# Fitting a minibinder to a DUF5329 protein

The target is a bacterial protein containing DUF5329, a domain of unknown function.

Target sequence: MRWRNILFMVLIVLSSASYAADNRDTMEKEIRHLFDHLQNSSCEFNRNGKWYTAEEAVAHIHHKYQYLLKKGLIDSTEQFIDRAASESSLSGKPYMVRCGASEPIKSSDWFHNELRRFRE

The starting binder is a helical protein of 88 residues: DEEEEIERELELLLELVLPLIDMSRSGDKDYEKEKKIVKQAVEEAGNPAQLYILDDLLDLADDKSLTAEEAKSAARAAVEKLIKEEKQ

A model of the two together, with the target as the first chain:
């Protein structure tokens, strides 16, 4: 194989790797924002019928995120929300979020709304 | 082999939680202390993924609307489901 052909193949591979790295960087920035948003909130998080502080919710969701990421099950911020921040893996019960006097909403809706706001 | 290690780890979590379910229902004054000891031991074992699973299992132990039998049955079913999912 001529040296120019080898260089051309290397450039194609490098371009693909750069694109994948850019997408991962965007996802990681978005997920970090979502954790910071919850951590800095005065909201409570319902898991399995019990209300937890924002700090407790961040810890739980972060451990779940770390596991799912290791398993290759998180390839987008939307997948993070749906698979780590939306429902109990054991019970299937949806997580709920309440902030101040507001009515509780699904955690999935709360996170997707903030993601949309962050991306605008 | 990695699947066997995950299965063993999940079974260990179950073994740790089943006595806590009994303590919770009997009104044992040491329940909250023992729960913290179990959680700390799992944290120190260094597998943070086990902590989120333990959190859900401890929610079953805390849920006094379930009898001990109901909570143990739910805990066993949950661990069995997770083991099955890891083998897929």

The target's site combines a helical surface (H60, H63, K64, Y67, K70, K71), a strand region (R47, N48, K50, Y52) and a loop (S88, S89, L90). The binder meets it mainly with helix 3, supported by helix 4. Every structure and binding effect here comes from a prediction model, so each is a plausible guess and none is a measurement.

Swaps always name binder residues. Each variant is compared with the parent, the best design so far.

## Beside the target's loop

Together, N47S and A74I are predicted to boost affinity. Binder position 47 makes no steady target contact before or after. In helix 4, A74 has none either, but the larger I74 reaches target L90. Binder Y52 also gains packing against target L68 and a hydrogen bond to S89, while binder L57 and A78 lose L90. Covering an exposed leucine with isoleucine may help, though neither swap is tested alone. This variant becomes the parent.

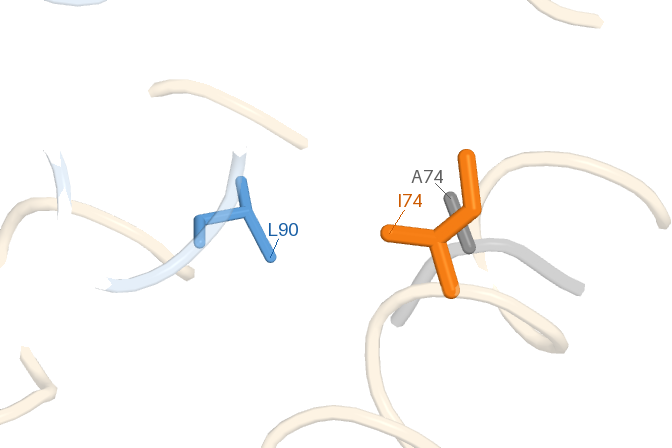
A74I beside target L90, with the old side chain gray, the new one orange and target residues blue. Dashes in these pictures mark polar contacts in a single prediction; some don't hold up in repeat predictions, and the text doesn't count them.

In the D56L, D59V, L82M variant, the predicted interaction is greatly weakened, and the model cannot place the binder reliably. In the parent, D56 hydrogen-bonds to target N48 and S88, D59 forms a salt bridge with target R47 and hydrogen bonds with N48 and Y52, and L82 rests on target Y67. Leucine and valine side chains cannot make those polar bonds, a likely source of the loss.

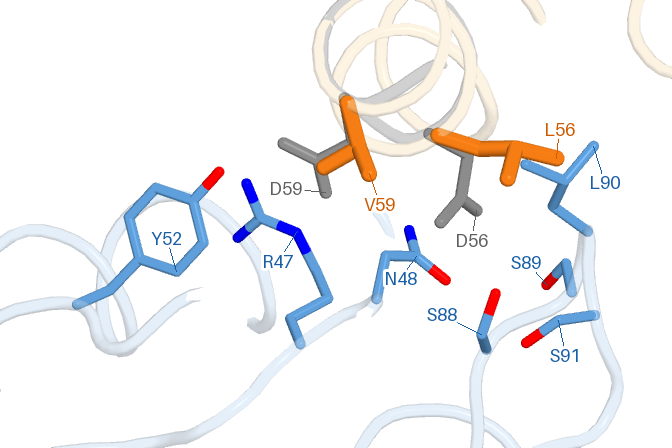
D56L and D59V laid onto the parent's pose, near target R47, N48, Y52 and the S88–S91 loop.

## Helix 3 against the target's helix

With E2S, Y52N and D59E, predicted binding deteriorates. Position 2 stays clear of the target, and E59 keeps the salt bridge and hydrogen bonds of D59. Binder Y52 lies across target K64, Y67, L68 and S89, whereas N52 hydrogen-bonds to K64 and touches Y67 but misses the other two. A small amide probably cannot replace the ring's broad surface.

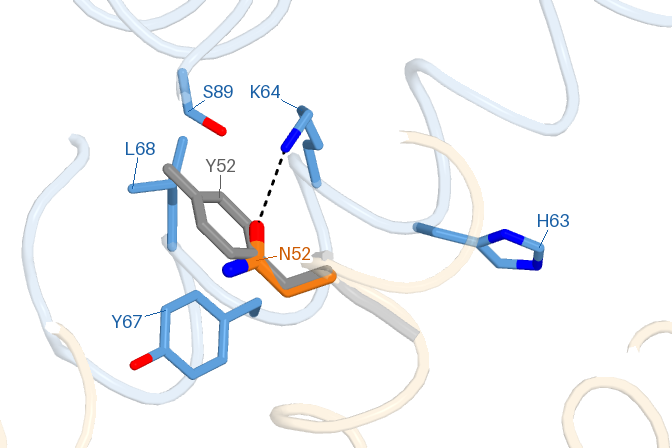
Y52N among target H63, K64, Y67, L68 and S89.

Following E2R, L51K and L60F, modelled binding is essentially unaltered, and the parent stays. K51 leans on target H63 as leucine does, plausibly using its hydrocarbon stem, and F60 keeps the contact with target L90. R2 comes near the like-charged target K70. Binder D56 trades its bonds to target N48 and S88 for a salt bridge with K64, so gains and losses may cancel.

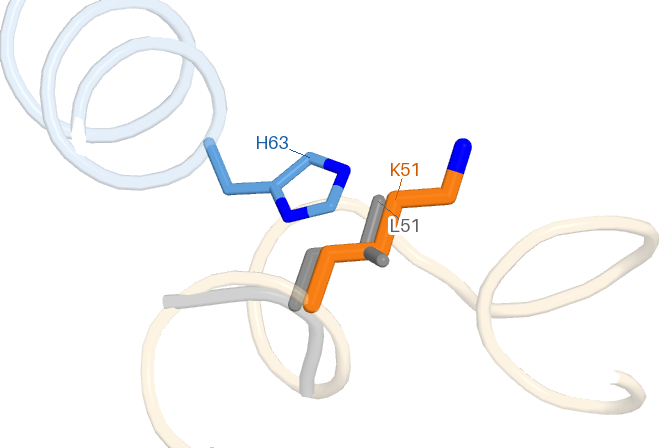
L51K beside target H63.

The prediction for P48D, D56P and L60F places them far below the parent. D48 gains a salt bridge with target K70 but loses proline's packing on Y67. P56 still touches target L90, yet gives up aspartate's hydrogen bonds, and proline tends to disrupt a helix from within. F60 again contacts L90 and was tolerated earlier, so suspicion falls on the other swaps.

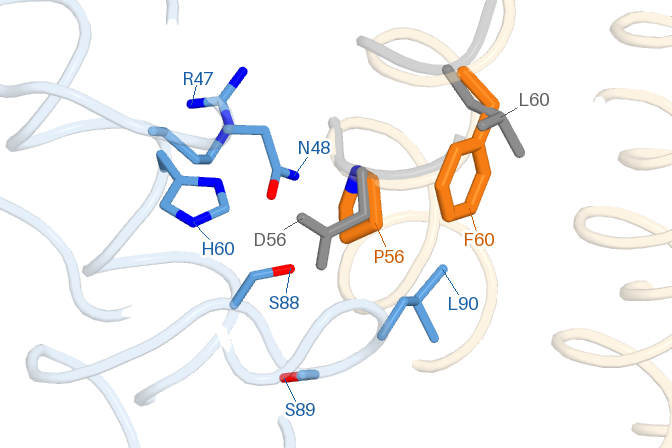
D56P and L60F near target R47, N48, H60 and the S88–L90 loop.

The Y52K and E86R pair is predicted to compromise affinity severely, leaving no dependable pose. Besides removing the binder's tyrosine ring, it reverses the charge of E86 in helix 4, which in the parent hydrogen-bonds to target Y67 and pairs with K71. Adding positive charge to face this lysine-rich helix probably invites repulsion.

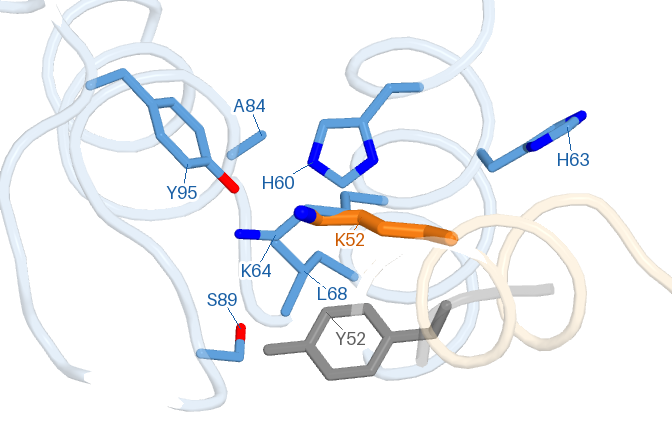
Y52K laid onto the parent's pose, with nearby target residues including H63, K64, L68 and S89.

In the Y52L, D59I, E86D variant, the computed interaction is much weaker, again without a trustworthy pose. Leucine is hydrophobic but lacks tyrosine's flat face and hydroxyl. I59 cannot form a salt bridge with target R47, and the shorter D86 may struggle to reach target K71. Any of these could contribute.

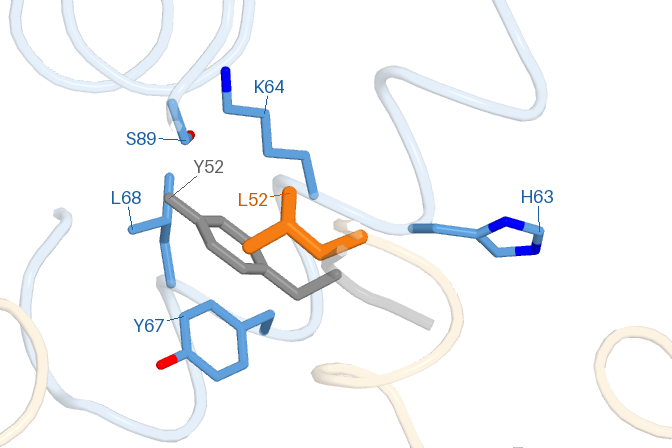
Y52L near target H63, K64, Y67, L68 and S89.

## The acidic face of helix 3 and its neighbours

With I6L, L51F and D56S, predicted binding deteriorates sharply. L6 newly touches target Y67, and F51 adds target A59 to its H63 contact. However, S56 keeps only the packing on target L90, losing aspartate's hydrogen bonds, and binder Y52 loses target L68 and its bond to S89. The added hydrophobic contacts apparently do not compensate.

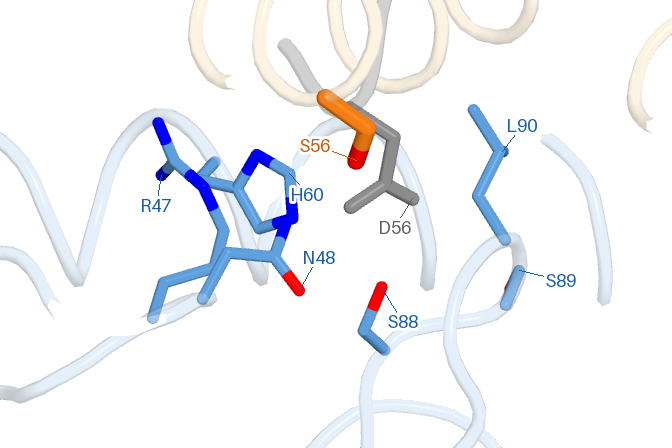
D56S near target R47, N48, H60 and the S88–L90 loop.

Following A49S and D55E, modelled binding is reduced. S49 stays against target Y67. E55 keeps the hydrogen bond to target H60 but loses aspartate's packing on R47 and H60, and binder Y52 again loses L68 and the S89 bond. A longer acid here, or a polar group against the target's ring, may shift the helix.

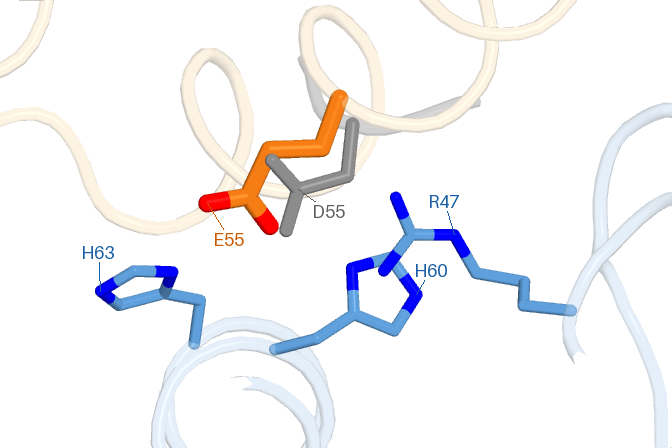
D55E near target R47, H60 and H63.

The model puts A49M, Y52D and K81R well below the parent. M49 still touches target Y67, and position 81 only grazes the target's loop either way. D52 keeps Y67 but loses K64, L68 and S89. Although an acid might seem suited to this basic surface, the position appears to need the ring's coverage more.

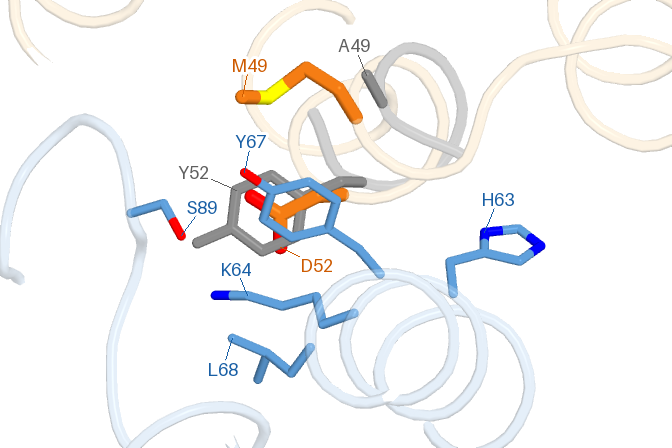
Y52D and A49M near target H63, K64, Y67, L68 and S89.

Combining R8E, A49N and D56E is expected to compromise affinity heavily. Position 8 makes no steady contact, and N49 remains on target Y67. E56 keeps aspartate's bonds and adds others to target Y95 and the S89 backbone, while binder Y52 loses L68 and its S89 bond. The contacts leave so large a drop unexplained, and richer bonding by one residue need not mean a better design.

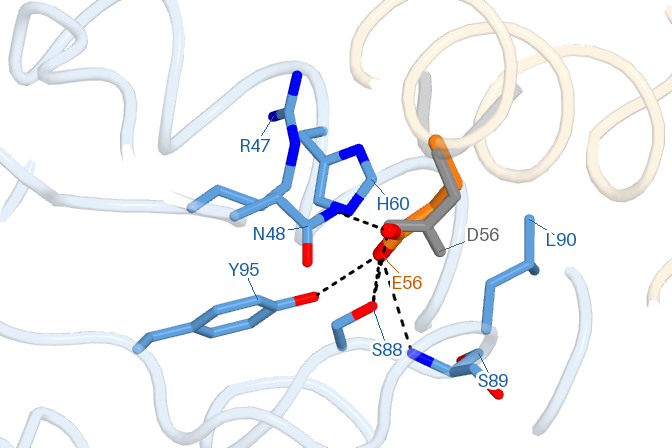
D56E near target R47, N48, H60, Y95 and the S88–L90 loop.

In the L51R, Y52W, K81E variant, the predicted interaction is drastically weakened, and no reliable pose emerges. Tryptophan is aromatic, but it lacks the hydroxyl and may be too bulky for tyrosine's place between the target's helix and loop. The arginine replacing the leucine on target H63, or the charge reversal at 81, could also matter.

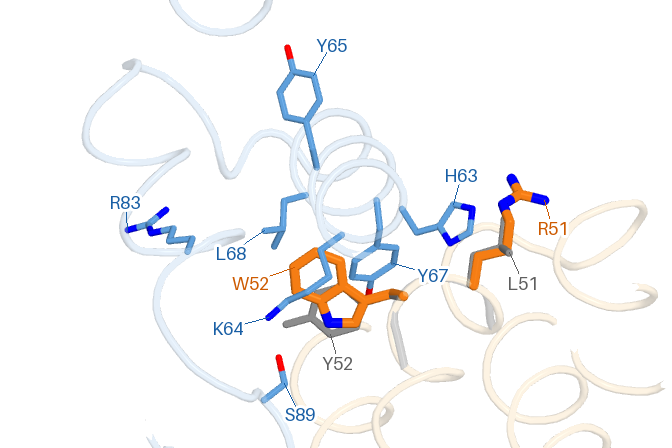
Y52W and L51R laid onto the parent's pose, near target residues including H63, K64, Y67, L68 and S89.

With L51F and D62E, computed binding deteriorates. F51 still rests on target H63, and E62 keeps the salt bridge with target K50. The contacts offer no explanation, since the larger side chains have the same partners.

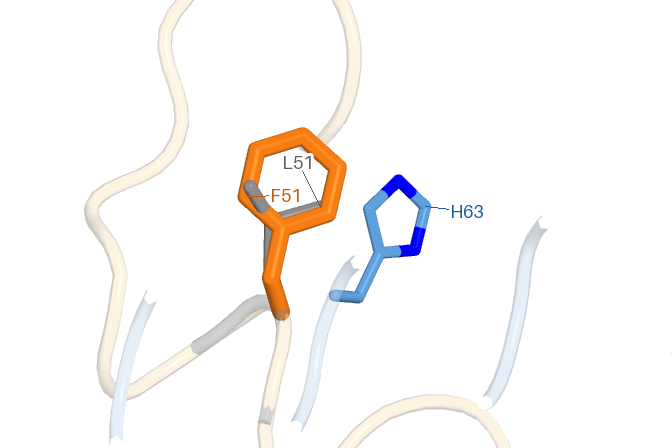
L51F beside target H63.

Following P48I, D55T and L82Y, predicted binding is greatly reduced. I48 keeps target Y67 but loses K70, and Y82 stays on Y67. T55 retains the hydrogen bond to target H60 but loses the packing on R47 and H60, while binder Y52 parts from target S89. Removing an acid beside an arginine, and adding a weak helix former, may both cost something.

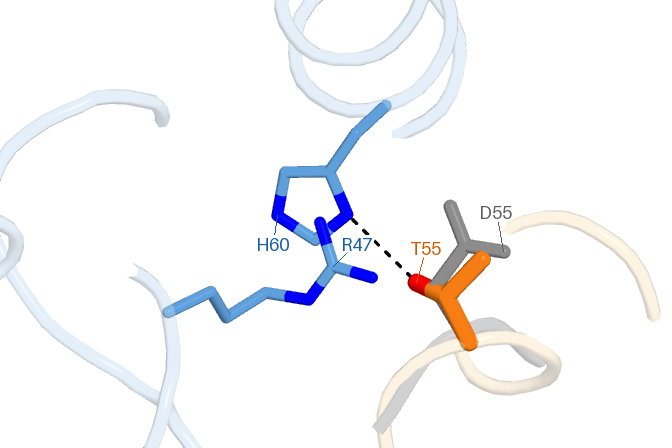
D55T near target R47 and H60.

## The loop pocket and its surroundings

The prediction for I53L, D56E and S73A places them above the parent. L53 now brushes target S89, and position 73 stays out of contact. E56 keeps aspartate's bonds to target N48 and S88, adds bonds to S89 and Y95, and forms a salt bridge with K64. Binder D55 gains a hydrogen bond to target H63.

Glutamate's extra reach seems to suit this polar pocket. Yet D56E also appeared in a much poorer variant, with R8E and A49N, so its companions matter and it cannot take sole credit. All three swaps pass into the new parent.

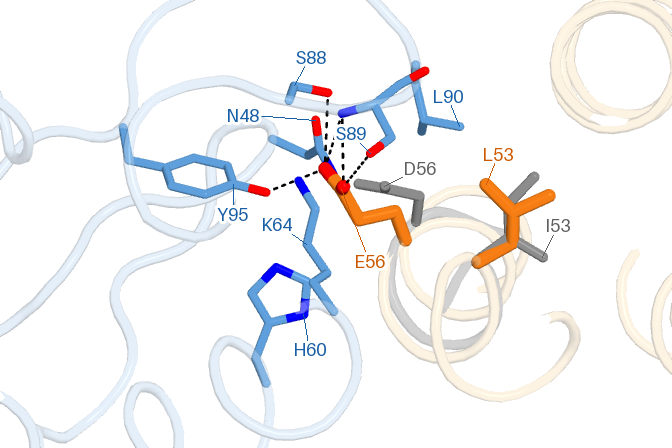
D56E and I53L near target N48, H60, K64, Y95 and the S88–L90 loop.

The L16Q and V17I swaps are predicted to leave affinity about the same. Both lie in helix 1 and make no steady target contact before or after, which fits the outcome. The parent is kept.

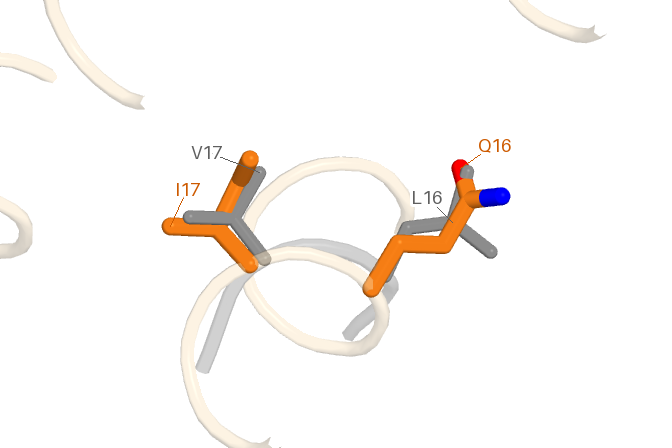
L16Q and V17I, with no target residue close enough to be drawn.

In the L13F, A78G variant, the modelled interaction is weakened. Position 13 stays off the target, and position 78 only skims target L90 either way. Still, binder E56 loses its packing on target R47 and a bond to S89, and D55 loses its bond to target H63. Glycine may loosen helix 4, or phenylalanine may disturb the binder's own packing.

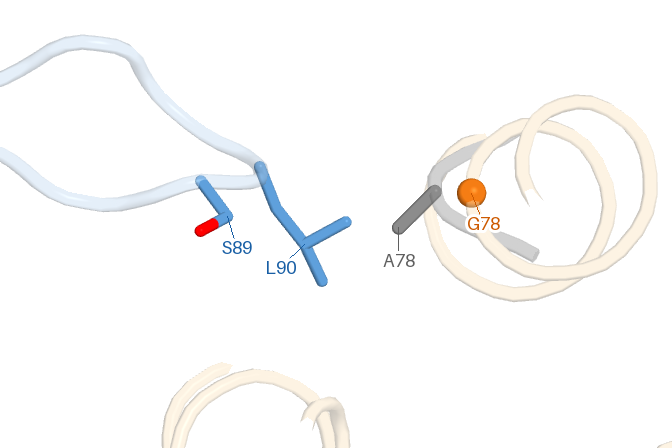
A78G near target S89 and L90.

## What this target wants

The best design carries N47S, I53L, D56E, S73A and A74I. It is predicted to bind far better than the starting design, with a confidently modelled interface.

Final sequence: DEEEEIERELELLLELVLPLIDMSRSGDKDYEKEKKIVKQAVEEAGSPAQLYLLDELLDLADDKSLTAEEAKAIARAAVEKLIKEEKQ

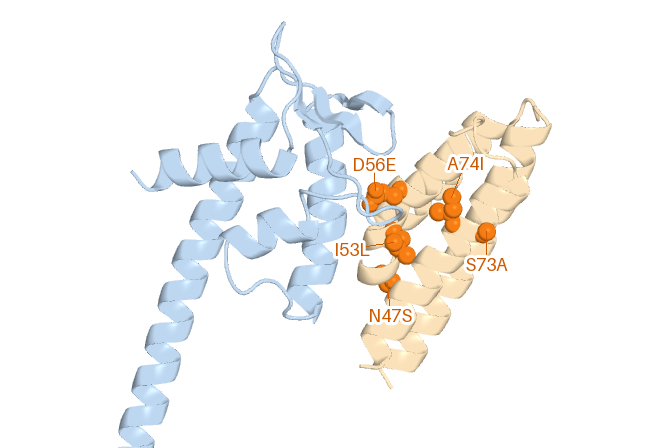
The final complex, with the target pale blue, the binder pale orange and side chains that differ from the start as orange spheres.

The predictions favor tyrosine at binder position 52, spanning target K64, Y67 and L68 and bonding to S89. Every variant replacing it fares worse, although each carries other swaps too.

They also favor acids facing the target's basic and polar groups: D55 at H60 and H63, E56 in the pocket around N48, S88, S89 and Y95, D59 at R47, D62 at K50 and E86 at K71. Length needs judging at each position, since variants with glutamate at 55, 59 or 62 all fall behind.

Around these, the predictions favor modest nonpolar side chains: binder P48, A49 and L82 on target Y67, L51 on H63, and L60 on L90. They argue against uncharged replacements at 55, 56 and 59, positive charge at 52 or 86, and proline or glycine within the contacting helices.